Scientist: The target is a 4Fe-4S ferredoxin-type domain-containing protein from Myxococcia, possibly just one domain of it.

Target sequence: MNKLARMFKLGLAYTVALFTAFASLPACDDLEAAYDCNQICNRYQECLDDDYDTSACASRCRDDAENDNFADQAEDCQACIDDRSCVDATFGCAAECAAIVP

Starting nanobody, numbered sequentially along the chain: QVQLQESGGGLVQAGGSLRLSCAASGRTFSIPYVGWFRQAPGKEREFVAAIDRSGSDIKYVDSVKGRFTISRDNSKNTVYLEMNSLKPEDTAVYYCGAAVILKYGGGGSTLVFYWGQGTQVTVSS

In silico complex, binder last:
Amino acid sequence: MNKLARMFKLGLAYTVALFTAFASLPACDDLEAAYDCNQICNRYQECLDDDYDTSACASRCRDDAENDNFADQAEDCQACIDDRSCVDATFGCAAECAAIVP
Amino acid sequence: QVQLQESGGGLVQAGGSLRLSCAASGRTFSIPYVGWFRQAPGKEREFVAAIDRSGSDIKYVDSVKGRFTISRDNSKNTVYLEMNSLKPEDTAVYYCGAAVILKYGGGGSTLVFYWGQGTQVTVSS
């Protein structure tokens, strides 16, 4: 799944079009990384730890995603955990999610 | 701080059965997830089956569905893999892995995987 298809599914195509009109605005990748981070952090709370602070997790993840390699890893991690059960995501996505420190 | 020990491997003829055990010891009385993995000679380690703390969320790789059954006994901190209708293709070293959440001071968390030493399963034709 490529970045454009994911952004289209996230409903960000509308905001991406607006951002491309202003060269100084955040790129499409920045908006996708923020979404991916929120989804990953929510899955940590849902599957692994009821007391997990998802806001703190998402903030750390977004800061790290300013690095393009980390942002790509977060995208791969989110794509892997999407629509999977907690057991399947935990063991089936370990490699994709290994760099995403909650 | 978590130790995993596999047992129950051995040599069995095709069509036979084995039951593997994964006993956990150390500081994790509430390991949320345990999985079985296997590695055949010259191949990458592959996922076999996993089970959550309650035993209600279970996943198998397609090649073992209907033949293998994962279960756990939380009173013994042990997870089992019952392997029936074994095939030569099931020959591998079987590892159990535990996914454990560790919390940092300051509010962060991390997911840590602990692995056992492995137990050899050999299925002869």

Colleague: Every structure and every effect on binding here is a model's prediction, and none is measured.

Scientist: Suppose D52W were present. Would the nanobody be predicted to become a poorer binder?

Colleague: Yes, a poorer one. The mutation replaces a small acidic side chain in CDR2 with a bulky aromatic one. Neither version settles into a reliable position on the target, so contacts cannot explain the decline. The starting design remains the reference, meaning the best design so far.

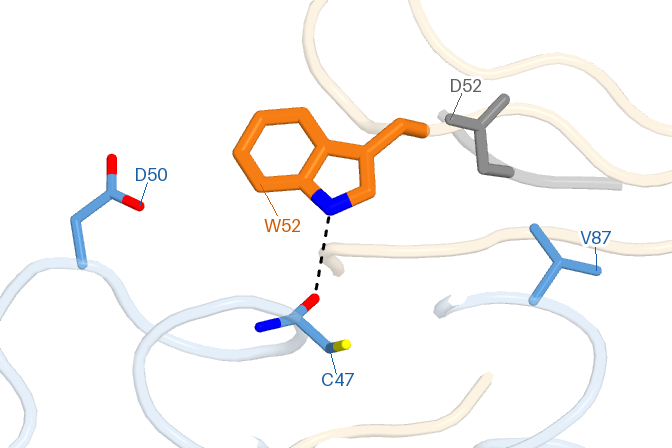
D52W near target Cys47, Asp50 and Val87, with the old side chain in gray, the new one in orange and target residues in blue. Here and below, any dashes link polar atoms that lie close in one sampled model; a bond that most other predictions lack is treated as absent in the text.

Scientist: If S109T were the only difference from the reference, would predicted binding remain the same?

Colleague: Yes, about the same. In CDR3, Thr109 lies against target Tyr52 and hydrogen-bonds to the backbone of target Pro102. The serine version has no dependable placement for comparison, and these contacts bring no clear advantage, so Ser109 stays.

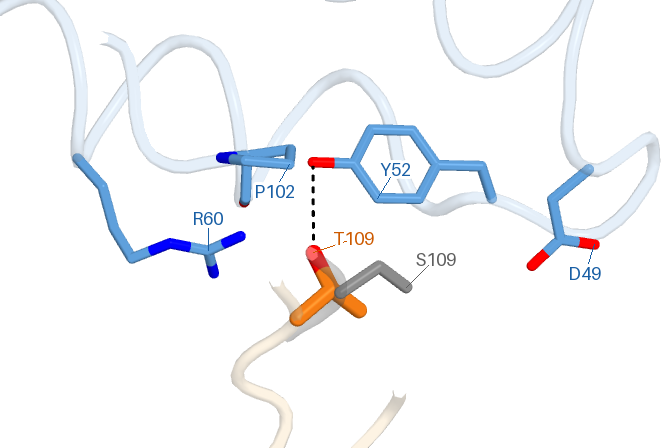
S109T with target Asp49, Tyr52, Arg60 and Pro102.

Scientist: What is your best estimate: does T110A strengthen, weaken or preserve binding?

Colleague: It strengthens binding, by this estimate. The binding position is uncertain with threonine, and the smaller Ala110 in CDR3 only grazes target Pro102. So slight a contact hardly explains the gain. This mutant becomes the reference.

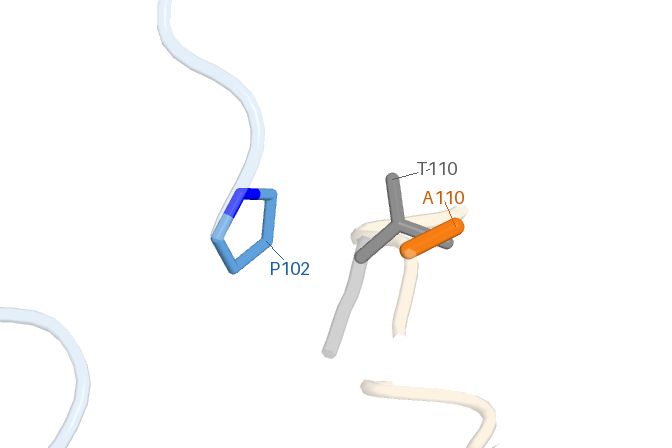
T110A beside target Pro102.

Scientist: With P32A/F113W, is the binder predicted to become less sticky toward the target?

Colleague: Yes, less sticky. In the reference, Pro32 in CDR1 rests on target Leu48, and Phe113 in CDR3 covers target Thr90 and Ala94. The mutant can no longer be placed reliably. Alanine may loosen the loop, or tryptophan may be too large, but the pair doesn't separate those possibilities. Neither is kept.

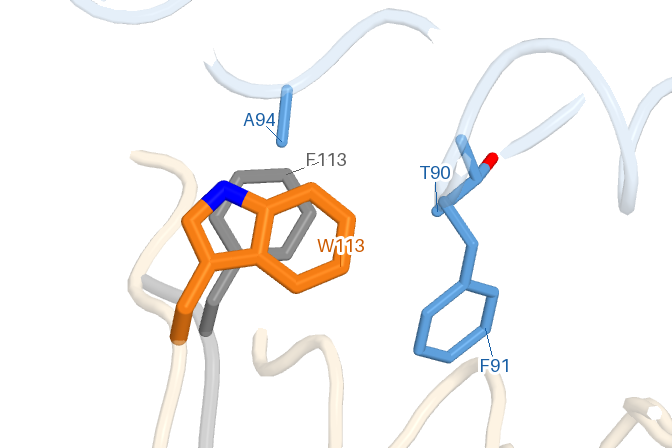
F113W with target Thr90, Phe91 and Ala94.

Scientist: Does L102I/A110T represent a predicted improvement?

Colleague: No, it comes out neither better nor worse. Binder position 102, in CDR3, has no lasting target contact with either side chain. Thr110 brushes target Pro102 much as alanine does, while binder Leu111 loses touch with that proline. Threonine returns here without an evident cost, which cautions against reading much into Ala110. The reference is unchanged.

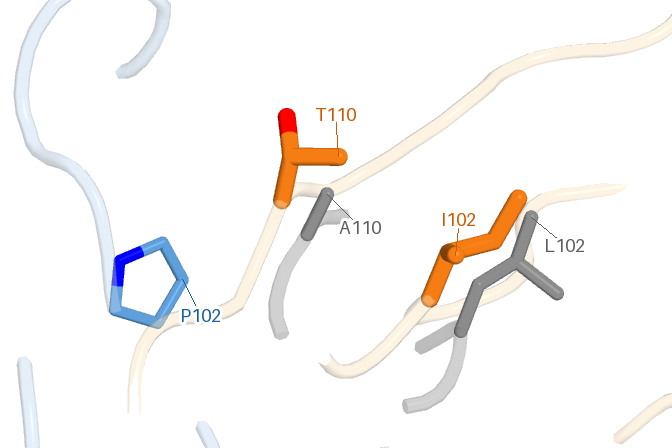
A110T and L102I, with target Pro102.

Scientist: Is F29D/P32R expected to lose or gain affinity relative to the reference?

Colleague: It gains a great deal of predicted affinity. Both positions are in CDR1. Residue 29 has no consistent target contact before or after. Arg32 keeps proline's contact with target Leu48 and adds hydrogen bonds to the backbone of target Cys47 and Leu48, which proline cannot donate.

Elsewhere, binder Tyr33 gains contact with target Thr90, and binder Phe47 and Ala50 with target Phe91, although binder Leu111 leaves target Pro102. Arginine may help seat the whole interface, but this pair alone cannot assign the credit. Both mutations enter the reference.

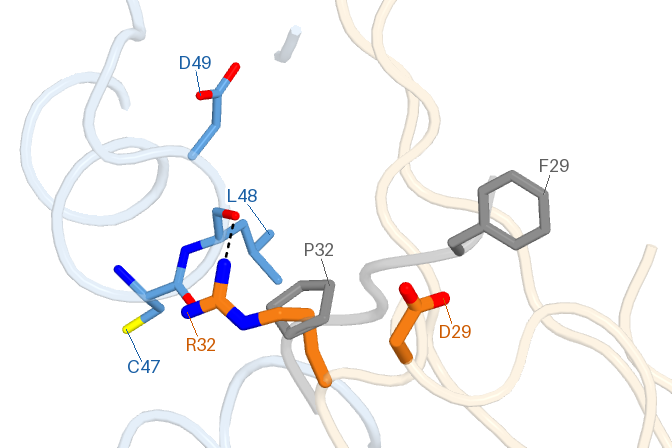
P32R and F29D, with target Cys47, Leu48 and Asp49.

Scientist: Suppose F113L were present. Would the model make this a poorer binder?

Colleague: Yes, a far poorer one. Phe113 spans target Thr90, Phe91 and Ala94, whereas leucine reaches only Phe91. Binder Phe47 also loses target Phe91, and binder Ser109 loses its hydrogen bond to target Asp49. I infer that being hydrophobic is not enough, and that the broad, flat ring fits this helical surface better. Phe113 stays.

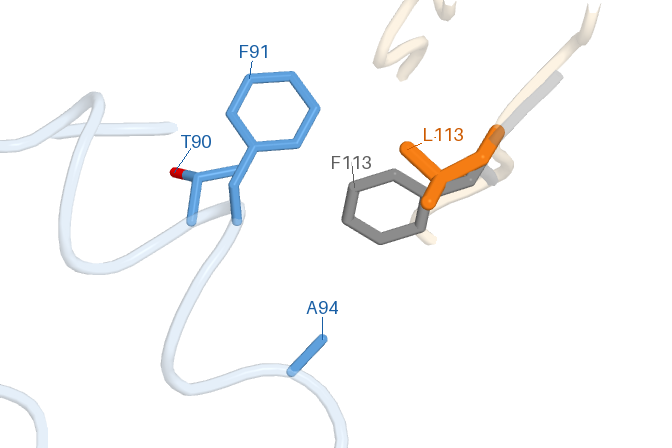
F113L with target Thr90, Phe91 and Ala94.

Scientist: If R32H/L111F were the only difference, would computed binding remain the same?

Colleague: No, it would fall sharply. In the reference, Arg32 and the CDR3 residue Leu111 both lean on target Leu48, and the arginine also bonds to the target backbone. The mutant has no trustworthy binding position. Histidine's shorter reach or phenylalanine's bulk could be responsible, and neither is carried forward.

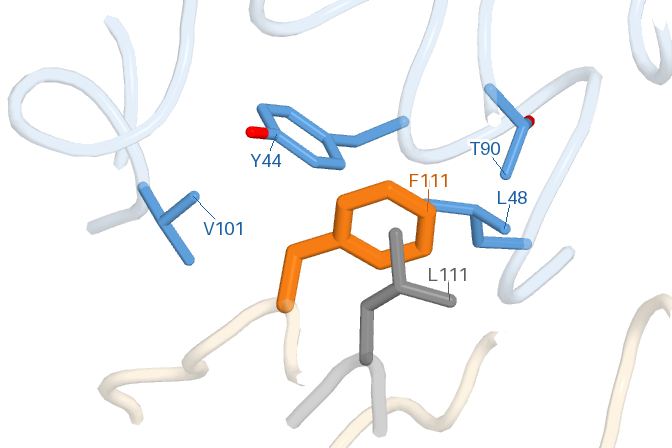
L111F with target Tyr44, Leu48, Thr90 and Val101.

Scientist: Would you estimate that R32Y/F113Y strengthens, weakens or preserves binding?

Colleague: It weakens binding greatly, by this estimate. Tyr32 still touches target Leu48 and bonds to its backbone, but lacks the bond to target Cys47. Tyr113 keeps phenylalanine's contacts and adds a hydrogen bond to the backbone of target Thr90.

However, binder Phe47 loses target Phe91, and binder Asp57 in CDR2 loses its hydrogen bonds to target Ser85 and the Cys86 backbone. A new local bond can evidently accompany a poorer overall fit. Neither mutation can be singled out, and the reference stands.

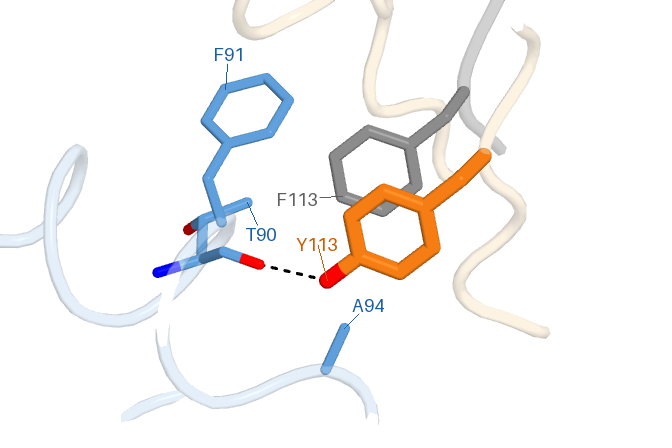
F113Y with target Thr90, Phe91 and Ala94.

Scientist: With R32P, does the binder become less sticky in the predictions?

Colleague: Yes, much less sticky. Proline still meets target Leu48, but the hydrogen bonds to the target's Cys47 and Leu48 backbone disappear. Binder Asp57 again loses target Ser85 and Cys86, and binder Lys103 loses its salt bridge to target Asp51. Because Asp29 remains, this reversal isolates the value of Arg32, which seems to steady contacts well beyond its own. We keep arginine.

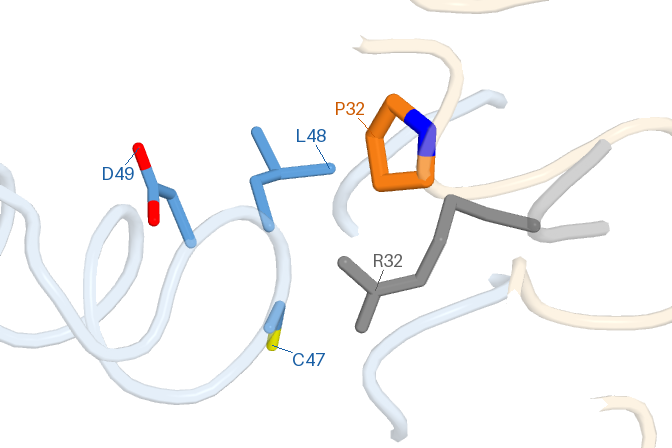
R32P with target Cys47, Leu48 and Asp49.

Scientist: Does Y33H/G106P improve predicted binding?

Colleague: Yes, it is an improvement. In CDR1, His33 preserves tyrosine's hydrogen bond to the target Cys47 backbone and its contacts with target Val87, Thr90 and Phe91, while giving up Leu48 and Cys86. CDR3 position 106 has no persistent target contact as glycine or proline, but binder Ile101 now meets target Asp49.

The smaller ring may fit more comfortably, or proline may stiffen the glycine-rich loop. Both go into the reference, with their separate contributions unknown.

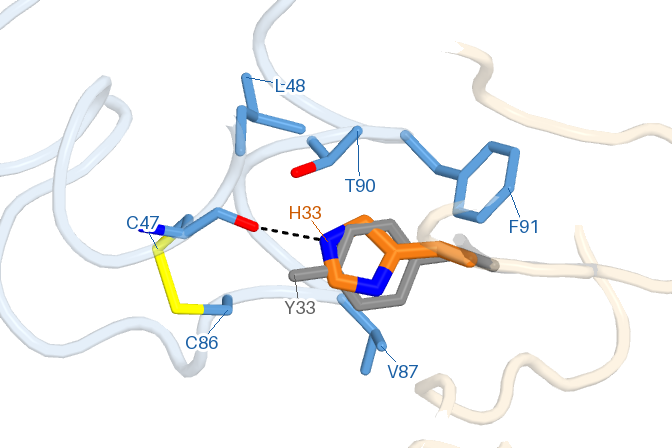
Y33H with target Cys47, Leu48, Cys86, Val87, Thr90 and Phe91.

Scientist: Could you tell me whether S30G/L102I is predicted to lose or gain affinity?

Colleague: Neither, to any clear degree. Binder positions 30, in CDR1, and 102 make no regular contact with the target before or after. A backbone-to-backbone hydrogen bond appears between binder Gly107 and target Asp53 without an evident benefit. The reference stays as it is.

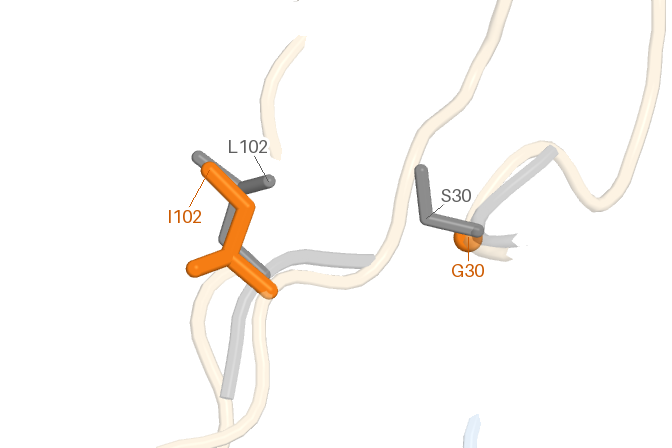
S30G and L102I, with no target residue close enough to be drawn.

Scientist: Suppose D52I were present. Would you expect a poorer binder?

Colleague: Yes, the prediction is much poorer. Binder Asp52 only skims target Val87. Isoleucine makes fuller contact with it, but binder Asp57 loses its hydrogen bond to target Ser85. Tryptophan also fares worse at this position, so a larger nonpolar side chain may disturb how CDR2 sits. Asp52 is retained.

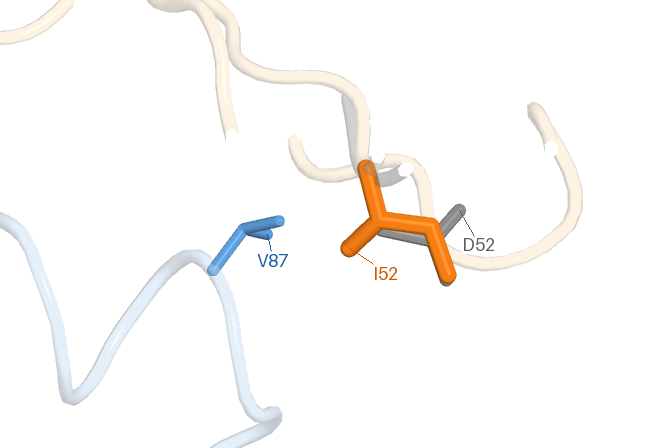
D52I beside target Val87.

Scientist: If F113M were the only difference from the reference, would modelled binding remain the same?

Colleague: No, it would decrease. Like leucine, methionine keeps target Phe91 but lets go of Thr90 and Ala94. Binder Ala99 gains contact with target Phe91, apparently too little to compensate. This again suggests that the ring's breadth matters, and Phe113 stays.

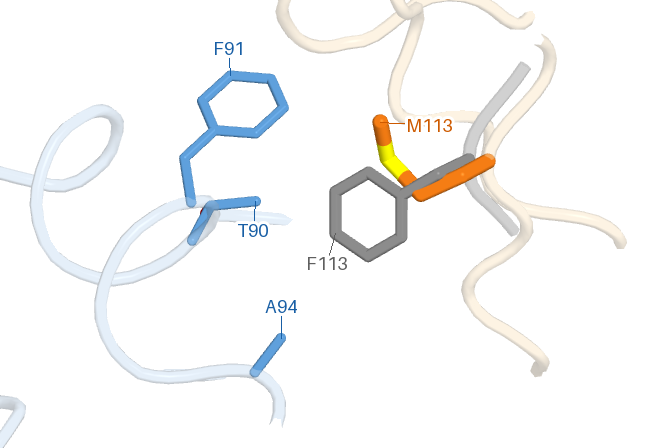
F113M with target Thr90, Phe91 and Ala94.

Scientist: What is your estimate for G108Q: does it strengthen, weaken or preserve binding?

Colleague: It preserves binding, by this estimate. Gly108 in CDR3 has no stable target contact, and glutamine just brushes target Asp49. The backbone bond between binder Gly107 and target Asp53 reappears. There seems to be room for a polar side chain but little to gain, so the mutation is not adopted.

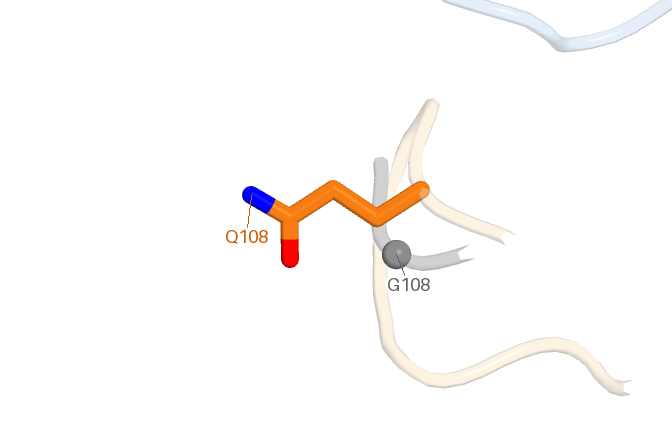
G108Q, with no target residue close enough to be drawn.

Scientist: With S30G alone, is the binder expected to become less sticky?

Colleague: No, it is predicted to be about equally sticky. Neither serine nor glycine engages the target consistently, so removing the side chain costs no contact. The reference keeps Ser30.

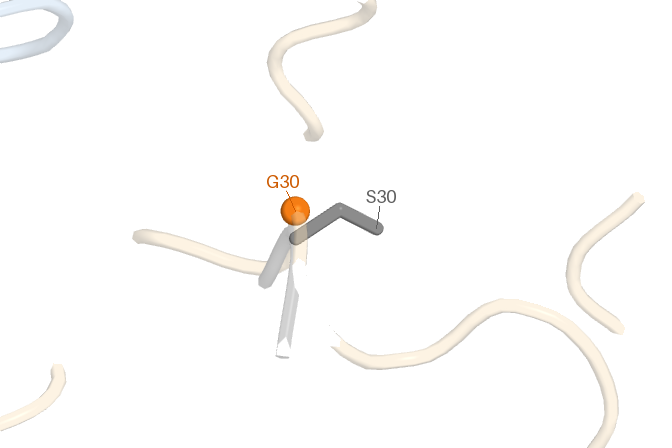
S30G, with no target residue near enough to appear.

Scientist: Does S109T represent a predicted improvement on the present reference?

Colleague: No, it is neither better nor worse. Serine and threonine both hydrogen-bond to target Tyr44 and Asp49 and lie against target Tyr44 and Tyr52. Threonine also reaches target Pro102. The shared hydroxyl probably does the useful work, with the extra methyl adding little. Ser109 stays.

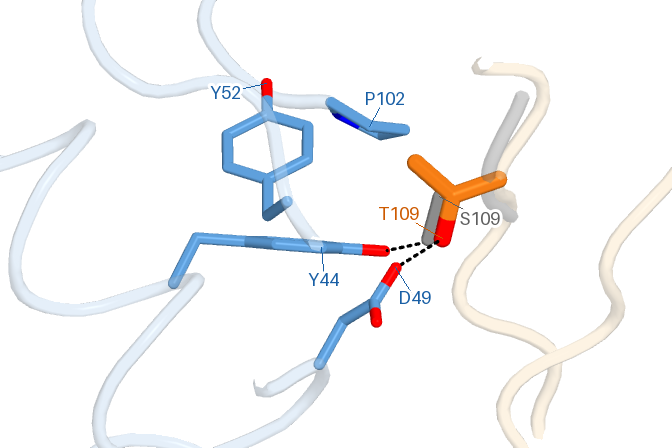
S109T with target Tyr44, Asp49, Tyr52 and Pro102.

Scientist: Does R32L/A110I lose or gain predicted affinity relative to the reference?

Colleague: It loses affinity in the model. Leu32 still touches target Leu48 but lacks arginine's hydrogen bond to its backbone. Ile110, like alanine, only grazes target Tyr44 and Pro102. Binder His33 loses its bond to target Cys47 and binder Ile101 leaves target Asp49, though binder Gly107 bonds to target Asp53. Losing arginine is the likelier cause, given R32P, but it is not isolated here. Neither mutation is kept.

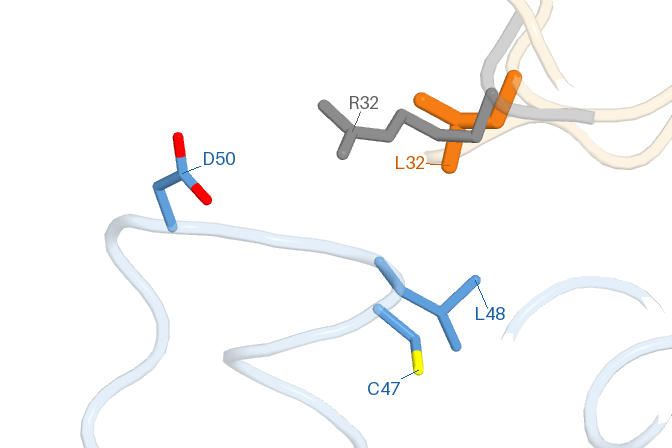
R32L with target Cys47, Leu48 and Asp50.

Scientist: Which design is best overall?

Colleague: The one carrying F29D/P32R/Y33H/G106P/T110A. It is predicted to bind far better than the start, with a confidently modelled interface.

Final sequence: QVQLQESGGGLVQAGGSLRLSCAASGRTDSIRHVGWFRQAPGKEREFVAAIDRSGSDIKYVDSVKGRFTISRDNSKNTVYLEMNSLKPEDTAVYYCGAAVILKYGPGGSALVFYWGQGTQVTVSS

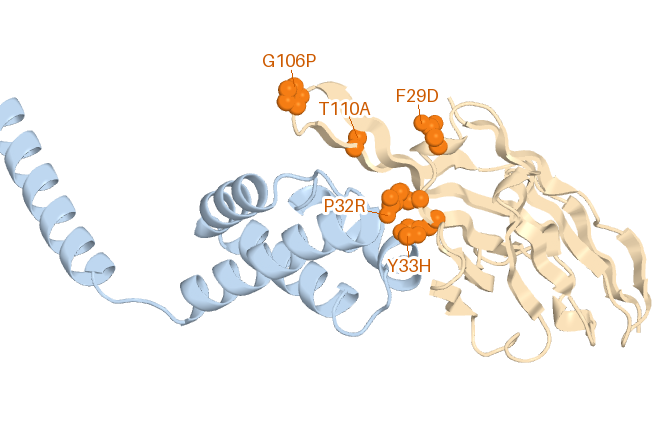
The whole final complex, with the target in pale blue, the binder in pale orange and side chains that differ from the start as orange spheres.

Scientist: What does this target want from a binder?

Colleague: The predictions favor hydrogen-bond donors facing the backbone of target Cys47 and Leu48, supplied by binder His33 and Arg32. Arginine's length and donor groups seem to matter together, since every mutant replacing it fares worse, even when tyrosine retains a backbone bond. Binder Ile101 and Leu111 add nonpolar contact with target Leu48.

They also favor phenylalanine at binder position 113, across target Thr90, Phe91 and Ala94. The framework residues Phe37 and Phe47, along with Ala50 and His33, gather around the same target Phe91.

Polar partners complete the modelled interface. Binder Asp57 hydrogen-bonds to target Ser85 and the Cys86 and Val87 backbone, and a hydroxyl at binder position 109 serves target Tyr44 and Asp49. Binder Lys59 pairs with target Asp88, and binder Lys103 with target Asp49 and Asp51. Apart from position 109, these are supported by contacts and not by direct substitution.

The predictions argue against replacing Arg32, putting leucine or methionine at 113, or placing a large hydrophobic residue at binder position 52. Tryptophan and tyrosine at 113 and phenylalanine at 111 appear only in unfavorable pairs, so they are suspect with less certainty. Binder positions 30, 102 and 108 tolerate the changes tried but offer no predicted gain.